# Minibinder designs against a Bacteroidia peptidyl-prolyl cis-trans isomerase

Target, a peptidyl-prolyl cis-trans isomerase from Bacteroidia: MLGMLPLLLLINACSSDDPDERAIRDREKILEYLEENDLDYYELESGVFIVIEEEGTGSNPNENSTVRMSYQGYLLNGEMFDSATNVNIFLPNTVRGFRKGVVEFKRGGNGIILIPSALGYGTTGTGTVPRNSVLIFHVEIIDFT

Starting binder: DEMIDKDLLKVLEEILKEDPEAKKAYDNLSDEDKAKFRKLFIKWVKNTGNLPELKRIIAELEELLKGDPEAFEILLEFLIKNFPPSQPHQ

A model of the two together, with the target as the first chain:
């Protein structure tokens, strides 16, 4: 009797290109990360996850703001793909998940934004970010307009 | 949108105050050249993830400041420092 993998396992391997299934898998990966790191979080309607470490004060920026901030971007495997300190970021130029997350922080606040791949660099990726990557941004909001 | 552009020009005023060398170079521009620089600044900010467009903006800035190469270098470095091309962009 030959020990062959069932056909169902091969079919499931091919289904990884389904956007709805990818969104579910990305969400599961984010929840696993949050649980493993014992982080308190909330989920936005968009599917972005927010961890507030320091709330900050006053108002929040909006998605049209220019925000002075520092950030470090990580893949789930811990690799840093980008970072900057004390730079100005024009939010309309950023991936959807980044700007939806940044507007959750007040002036002087900091924390973590976790972004499913569809709200990040999607199925294309970048030179340093593989396709279908969940993104983790540690951010510090200094000021904004 | 005009409100976004007004907000960006407020940002320009704020970051110039933080950089005396860039502020001096900017303040030495004629009113006409200041207006041209403000338009280039807005284009820069809106295109920080678009290297071909940033290269075009650099060429426009160089032409604007062809009589003052030192000011060109100062103001280009000011743009890059404050709005680096490598940001979390689309």
């Amino acid at each position: 009797m030959l020990g062959m993998l069932p056909l169902l396992l091969l079919i499931n391997a091919c289904s990884s290109d389904d956007p709805d299934e990818r969104a579910i898998r990305d969400r599961e990966k984010i929840l696993e990360y949050l649980e493993e790191n014992d982080l308190d979080y909330y989920e936005l309607e968009s599917g972005v996850f927010i961890v507030i470490e320091e709330e900050g004060t006053g108002s929040n920026p909006n998605e049209n703001s220019t925000v002075r901030m520092s950030y470090q971007g990580y893949l789930l495997n811990g690799e840093m793909f980008d970072s900057a300190t004390n730079v100005n970021i024009f939010l309309p130029n950023t991936v959807r998940g980044f700007r939806k997350g940044v507007v959750e922080f007040k002036r002087g606040g900091n924390g973590i934004i976790l972004i499913p791949s569809a709200l990040g660099y999607g199925t294309t990726g970048t030179g340093t970010v593989p396709r279908n990557s969940v993104l983790i941004f540690h951010v510090e909001i200094i000021d904004f307009t | 949108d005009e409100m976004i552009d007004k907000d960006l020009l407020k940002v320009l005023e704020e970051i110039l105050k933080e950089d005396p060398e860039a502020k001096k170079a900017y303040d030495n521009l004629s009113d006409e050249d200041k207006a041209k620089f403000r338009k280039l600044f807005i284009k820069w900010v809106k295109n920080t993830g678009n290297l071909p467009e940033l290269k075009r903006i650099i060429a426009e800035l160089e032409e604007l400041l062809k009589g003052d190469p030192e000011a060109f270098e100062i103001l280009l470095e000011f743009l890059i420092k404050n709005f680096p091309p490598s940001q979390p962009h689309q």

All structures and binding outcomes here are predictions from modelled interfaces, not measurements.

Design 1. With D7N in helix 1 and Q87M in the C-terminal loop, the binder was predicted to bind better. Binder Q87 had hydrogen-bonded to the backbone of target N88 and packed against target I89. Methionine instead brushed target Y71, D82 and Y121, a partly aromatic patch that may suit its flexible, nonpolar chain. Position 7 grazed target T145 before and after. The pair became the baseline, with neither change tested alone.

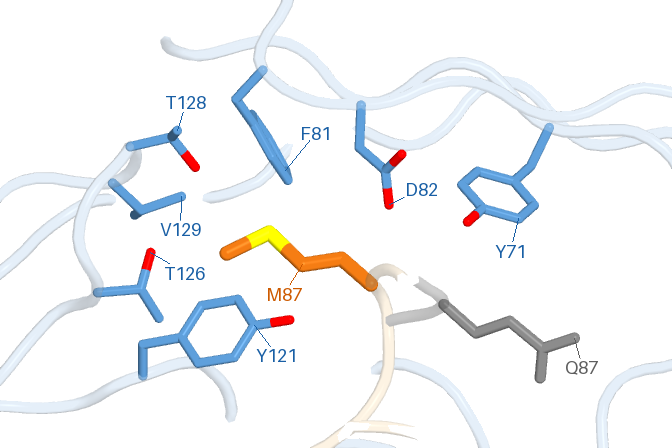
Q87M near target Y71, F81, D82 and Y121, with the old side chain gray, the new one orange and target residues blue. Dashes in these pictures mark polar contacts in a single prediction; a bond that most other predictions lack is treated as absent in the text.

Design 2. E18D in helix 1 and N82I in helix 5 were predicted to be severely damaging, leaving no reliable pose. Binder E18 had formed a salt bridge with target R68, and binder N82 had hydrogen-bonded to target N88 through backbone and side chain. Aspartate may be too short for the bridge, and isoleucine has no polar group to offer, so either could be responsible.

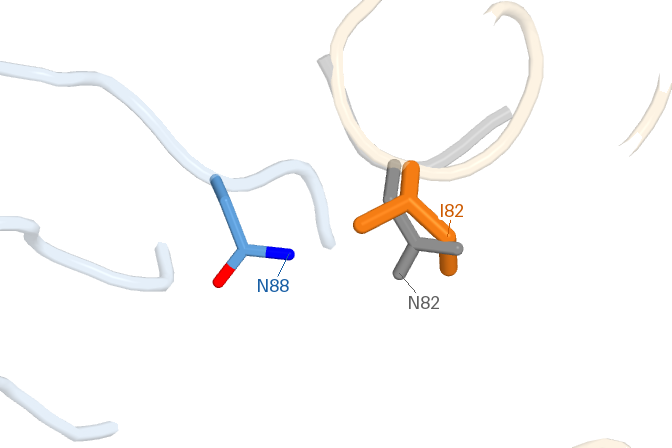
N82I beside target N88.

Design 3. The modelled interface improved with E14Q in helix 1 and F83V in the C-terminal loop. Binder F83 had packed against target T66 and N88, whereas valine only skimmed N88. Position 14 shifted its faint contact from target T145 to R68 and D143. Binder N7, L8 and V11 gained packing on target T145, T66 and N88 respectively, although L8 left target F90 and binder N82 lost its side-chain bond. Removing the ring may have let helix 1 settle differently. Both changes were kept.

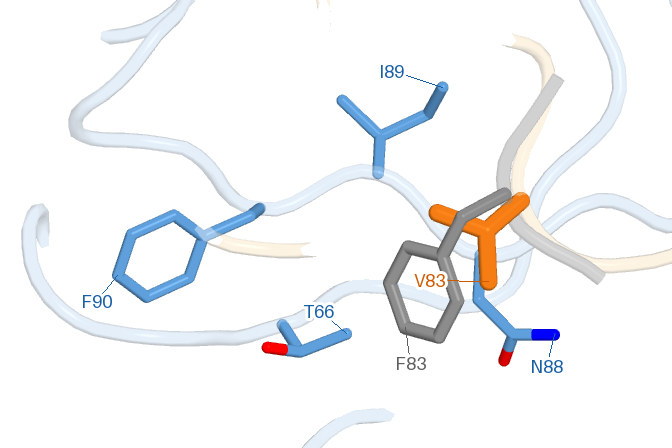
F83V with target T66, N88, I89 and F90.

Design 4. M3E, early in helix 1, was predicted to be tolerated, with essentially no effect. Neither side chain made a lasting contact with the target, which probably explains the indifference to charge. The baseline retained M3.

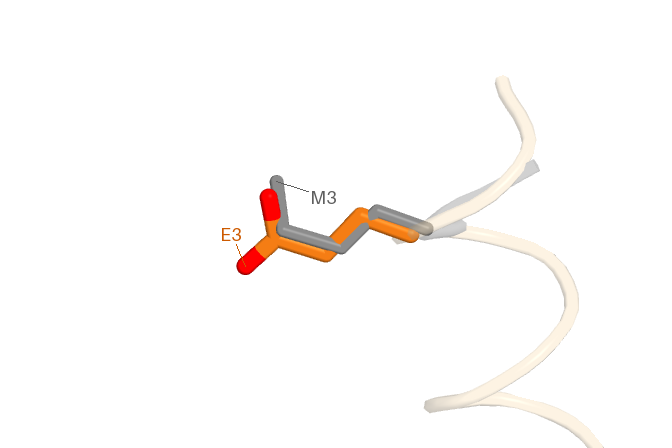
M3E, with no target residue close enough to show.

Design 5. A binder carrying I15V and E18A, both in helix 1, was expected to be much weaker than the baseline. No dependable pose emerged. Binder I15 had only grazed target N88, while E18 had paired with target R68. Alanine cannot form that salt bridge, making it the likelier cause, though the smaller valine may have contributed.

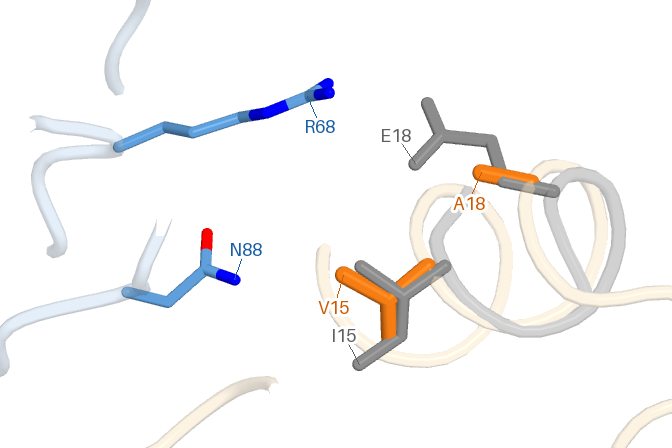
I15V and E18A near target R68 and N88.

Design 6. Q14R in helix 1 was predicted to destabilize the complex. Glutamine had lightly touched target R68 and D143. Arginine formed a salt bridge with D143, and binder V11 gained packing on target T145, so the new contacts do not explain the loss. A positive charge near target R68 may have cost more than the bridge returned.

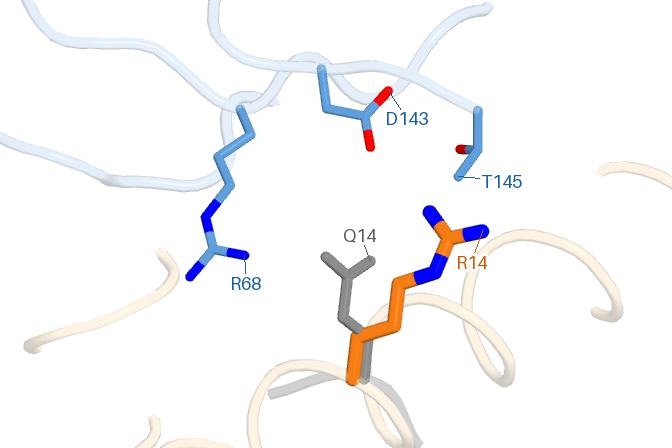
Q14R among target R68, D143 and T145.

Design 7. The modelled interface deteriorated sharply with V45F in helix 3, and the binder could not be placed with confidence. Valine had packed against target F90 while its backbone bonded to target N93. A phenyl ring was probably too bulky for this close fit.

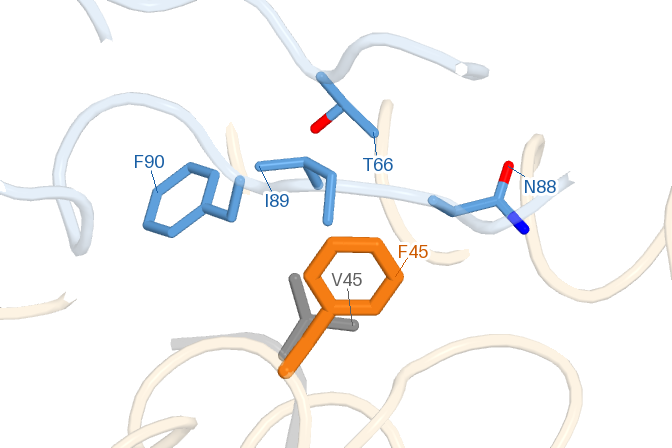
V45F with target T66, N88, I89 and F90.

Design 8. P84V in the C-terminal loop was predicted to bind far worse and gave no convincing pose. Proline had rested against target V87. Since valine is also small and nonpolar, the loss suggests that proline's ring mattered for holding the loop's shape.

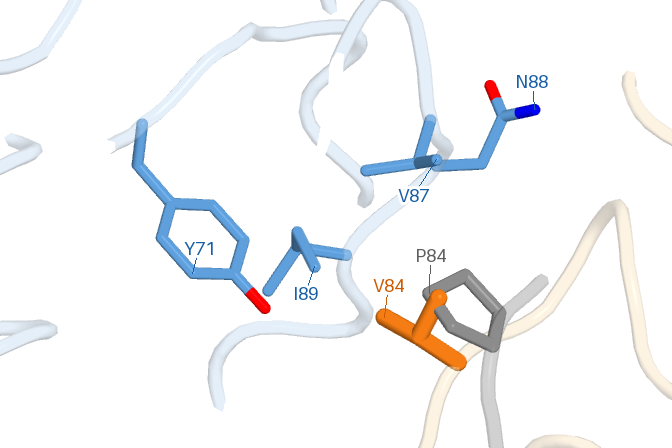
P84V near target Y71, V87, N88 and I89.

Design 9. E18R in helix 1 was predicted to be highly damaging. Arginine still packed against target R68, but the salt bridge gave way to two adjacent positive charges. Binder L8 also lost target T66, while binder V11 gained target T145. As a single change, this was the clearest evidence for glutamate at 18, consistent with the aspartate and alanine designs.

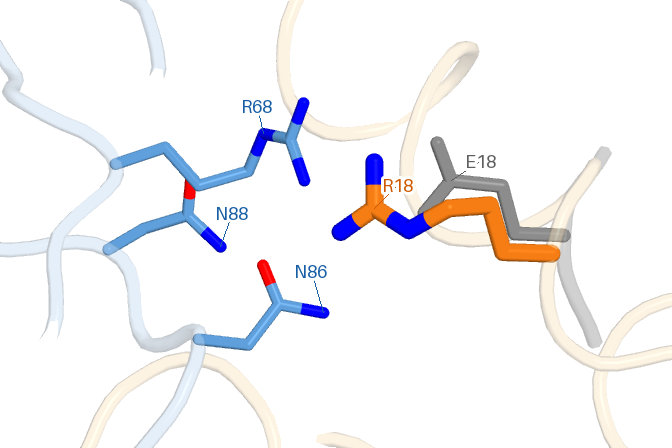
E18R beside target R68, N86 and N88.

Design 10. Together, L8Q in helix 1 and M87H in the C-terminal loop were predicted to destabilize the complex greatly. Position 8 traded packing on target T66 for a hydrogen bond to it. In this baseline model, binder M87 had packed against target F81, D82, Y121 and T126, with a backbone bond to target Y71. Histidine lay against target I89, N93 and T94 instead. Both changes replaced nonpolar side chains, and their costs could not be separated.

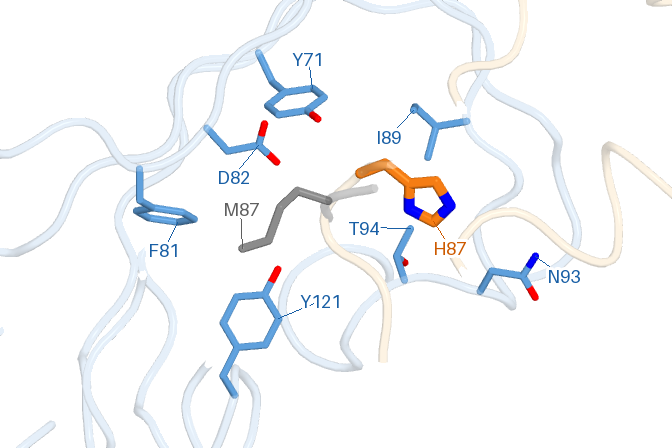
M87H with target Y71, F81, D82, I89, N93, T94 and Y121.

Design 11. With N47H in helix 3 and V83Y in the C-terminal loop, the design was expected to be a far weaker binder. Its pose was unresolved. Binder N47 and V83 had made only glancing contact with target N93 and N88, respectively. Either larger ring may have crowded the interface.

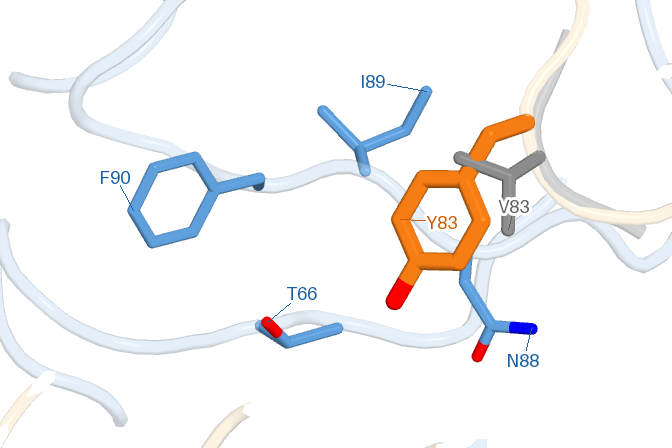
V83Y near target T66, N88, I89 and F90.

Design 12. N28S in helix 2 and L29M in the following loop were predicted to be advantageous. Neither position contacted the target consistently before or after, so the contacts offer no explanation. An effect on the binder's own fold is possible. Both entered the baseline.

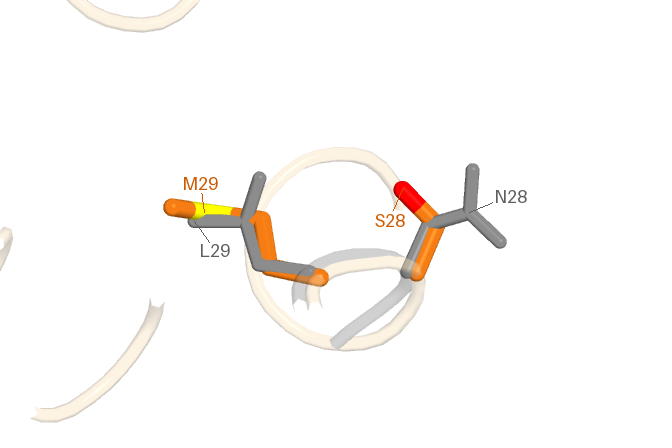
N28S and L29M, with no target residue near enough to draw.

Design 13. K46N in helix 3 and M87R in the C-terminal loop were predicted to bind much worse, with no trustworthy pose. Binder K46 had packed on target F90 and bonded through its backbone to target N93. Binder M87 had only skimmed target Y71, D82 and Y121 in this baseline model. Asparagine lacks lysine's long nonpolar stem, and arginine may fit the aromatic patch poorly despite the nearby acid.

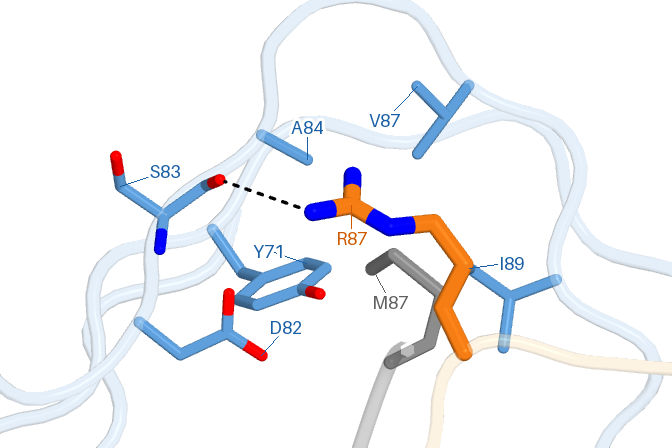
M87R with target Y71, D82, S83, A84, V87 and I89.

Design 14. The modelled interface deteriorated with P88F and H89A, both in the C-terminal loop. Binder P88 had nestled against target Y71, I89, F98 and F137, with a backbone bond to target V95. Phenylalanine kept the aromatic neighbours and packed on target T94 and V95, but lost I89 and that bond. Binder H89 had packed on target N93 and bonded through its backbone to target Y121, whereas alanine merely grazed N93. The lost backbone bonds plausibly outweighed the new packing.

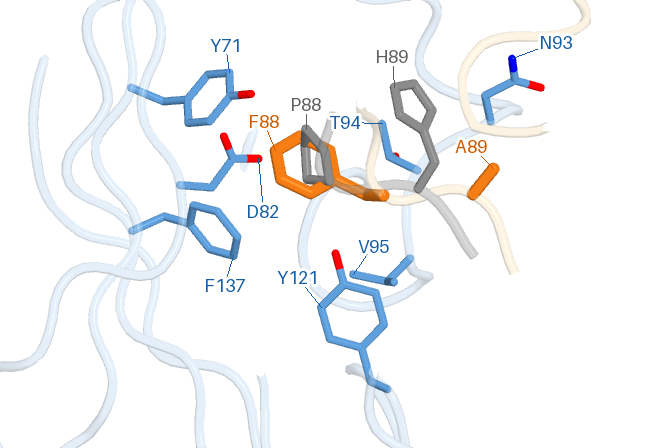
P88F and H89A with target Y71, N93, T94, V95, Y121 and F137.

Design 15. Combining V83F and P88F in the same loop was predicted to be very damaging. Binder F83 regained its packing on target T66 and N88, while binder N7 and L8 lost target T145 and T66, largely reversing the rearrangement in design 3. Binder F88 gained a backbone bond to target Y121 but again lacked the one to target V95. Binder T48 also lost its backbone bond to target N93. The larger drop than in design 14 hints that bulk at 83 added to the cost.

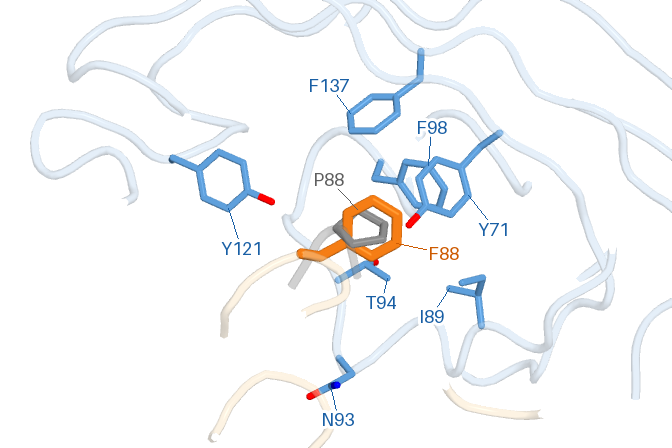
P88F among target Y71, I89, T94, F98, Y121 and F137.

Design 16. I4R in helix 1 and P84D in the C-terminal loop were expected to give a much weaker binder, and no clear pose was found. Binder I4 had packed on target F90, and binder P84 on target V87. Each change put a charge at a nonpolar contact, and losing the proline had already been costly in design 8.

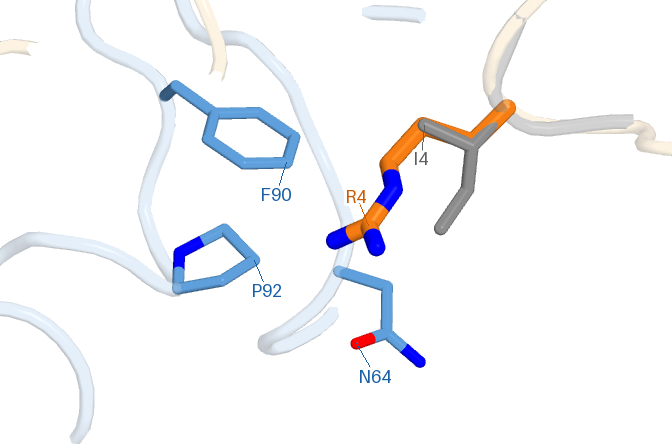
I4R laid onto the earlier design's pose, near target N64, F90 and P92.

Design 17. W44Y in helix 3 was predicted to stabilize the complex. Neither aromatic residue made sustained contact with the target, but binder P84 gained packing on target I89. The smaller ring may have adjusted the binder's internal packing and, through it, the loop. This change was kept.

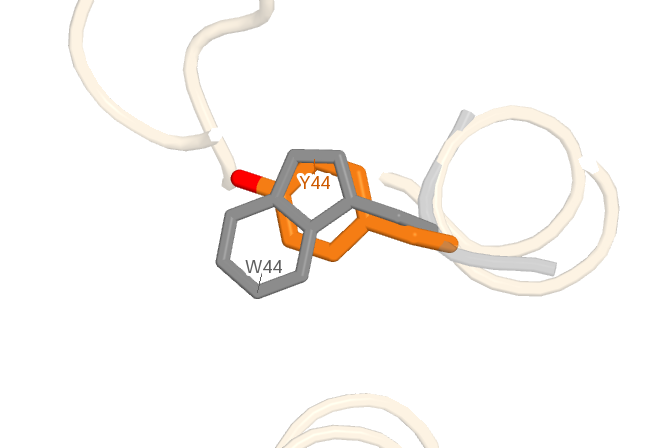
W44Y, with no target residue within drawing range.

Design 17 was the best overall, carrying D7N, E14Q, N28S, L29M, W44Y, F83V and Q87M. It had a confidently modelled interface and was predicted to bind far better than the starting binder.

Final binder: DEMIDKNLLKVLEQILKEDPEAKKAYDSMSDEDKAKFRKLFIKYVKNTGNLPELKRIIAELEELLKGDPEAFEILLEFLIKNVPPSMPHQ

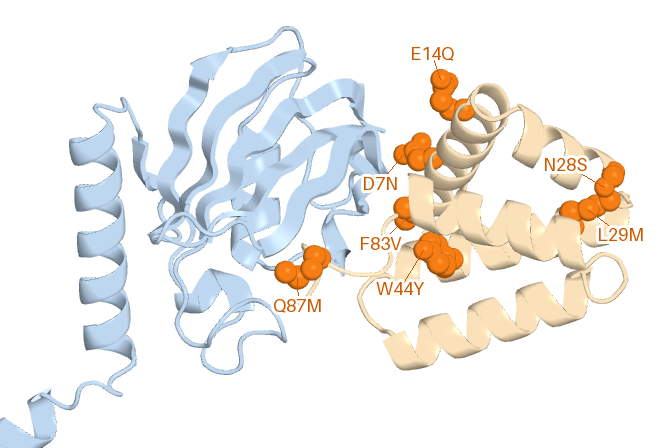
The final complex, with the target pale blue, the binder pale orange and side chains that differ from the start as orange spheres.

The predictions favor a C-terminal loop with proline at binder position 84, against target V87 and I89, and another at 88, among target Y71, F98 and F137. They favor methionine at 87, reaching target F81, D82 and Y121, and a small residue such as valine at 83. The final model also held backbone bonds from binder N82, P88, H89 and Q90 to target N88, V95, Y121 and N93, respectively.

On the helices, they favor glutamate at 18 opposite target R68, and nonpolar packing around target F90 from binder I4, V45 and the stem of K46. Binder V45, K46 and T48 also hydrogen-bonded to target N93. Tyrosine was preferred to tryptophan at 44, away from direct contact.

The clearest things to avoid, each tested alone, are arginine at 14 or 18, a bulky ring at 45 and loss of proline at 84. Aromatics at 83 or 88, histidine or arginine at 87, and polar replacements at 4, 8 or 46 also look unfavorable, though each was tried only alongside another change.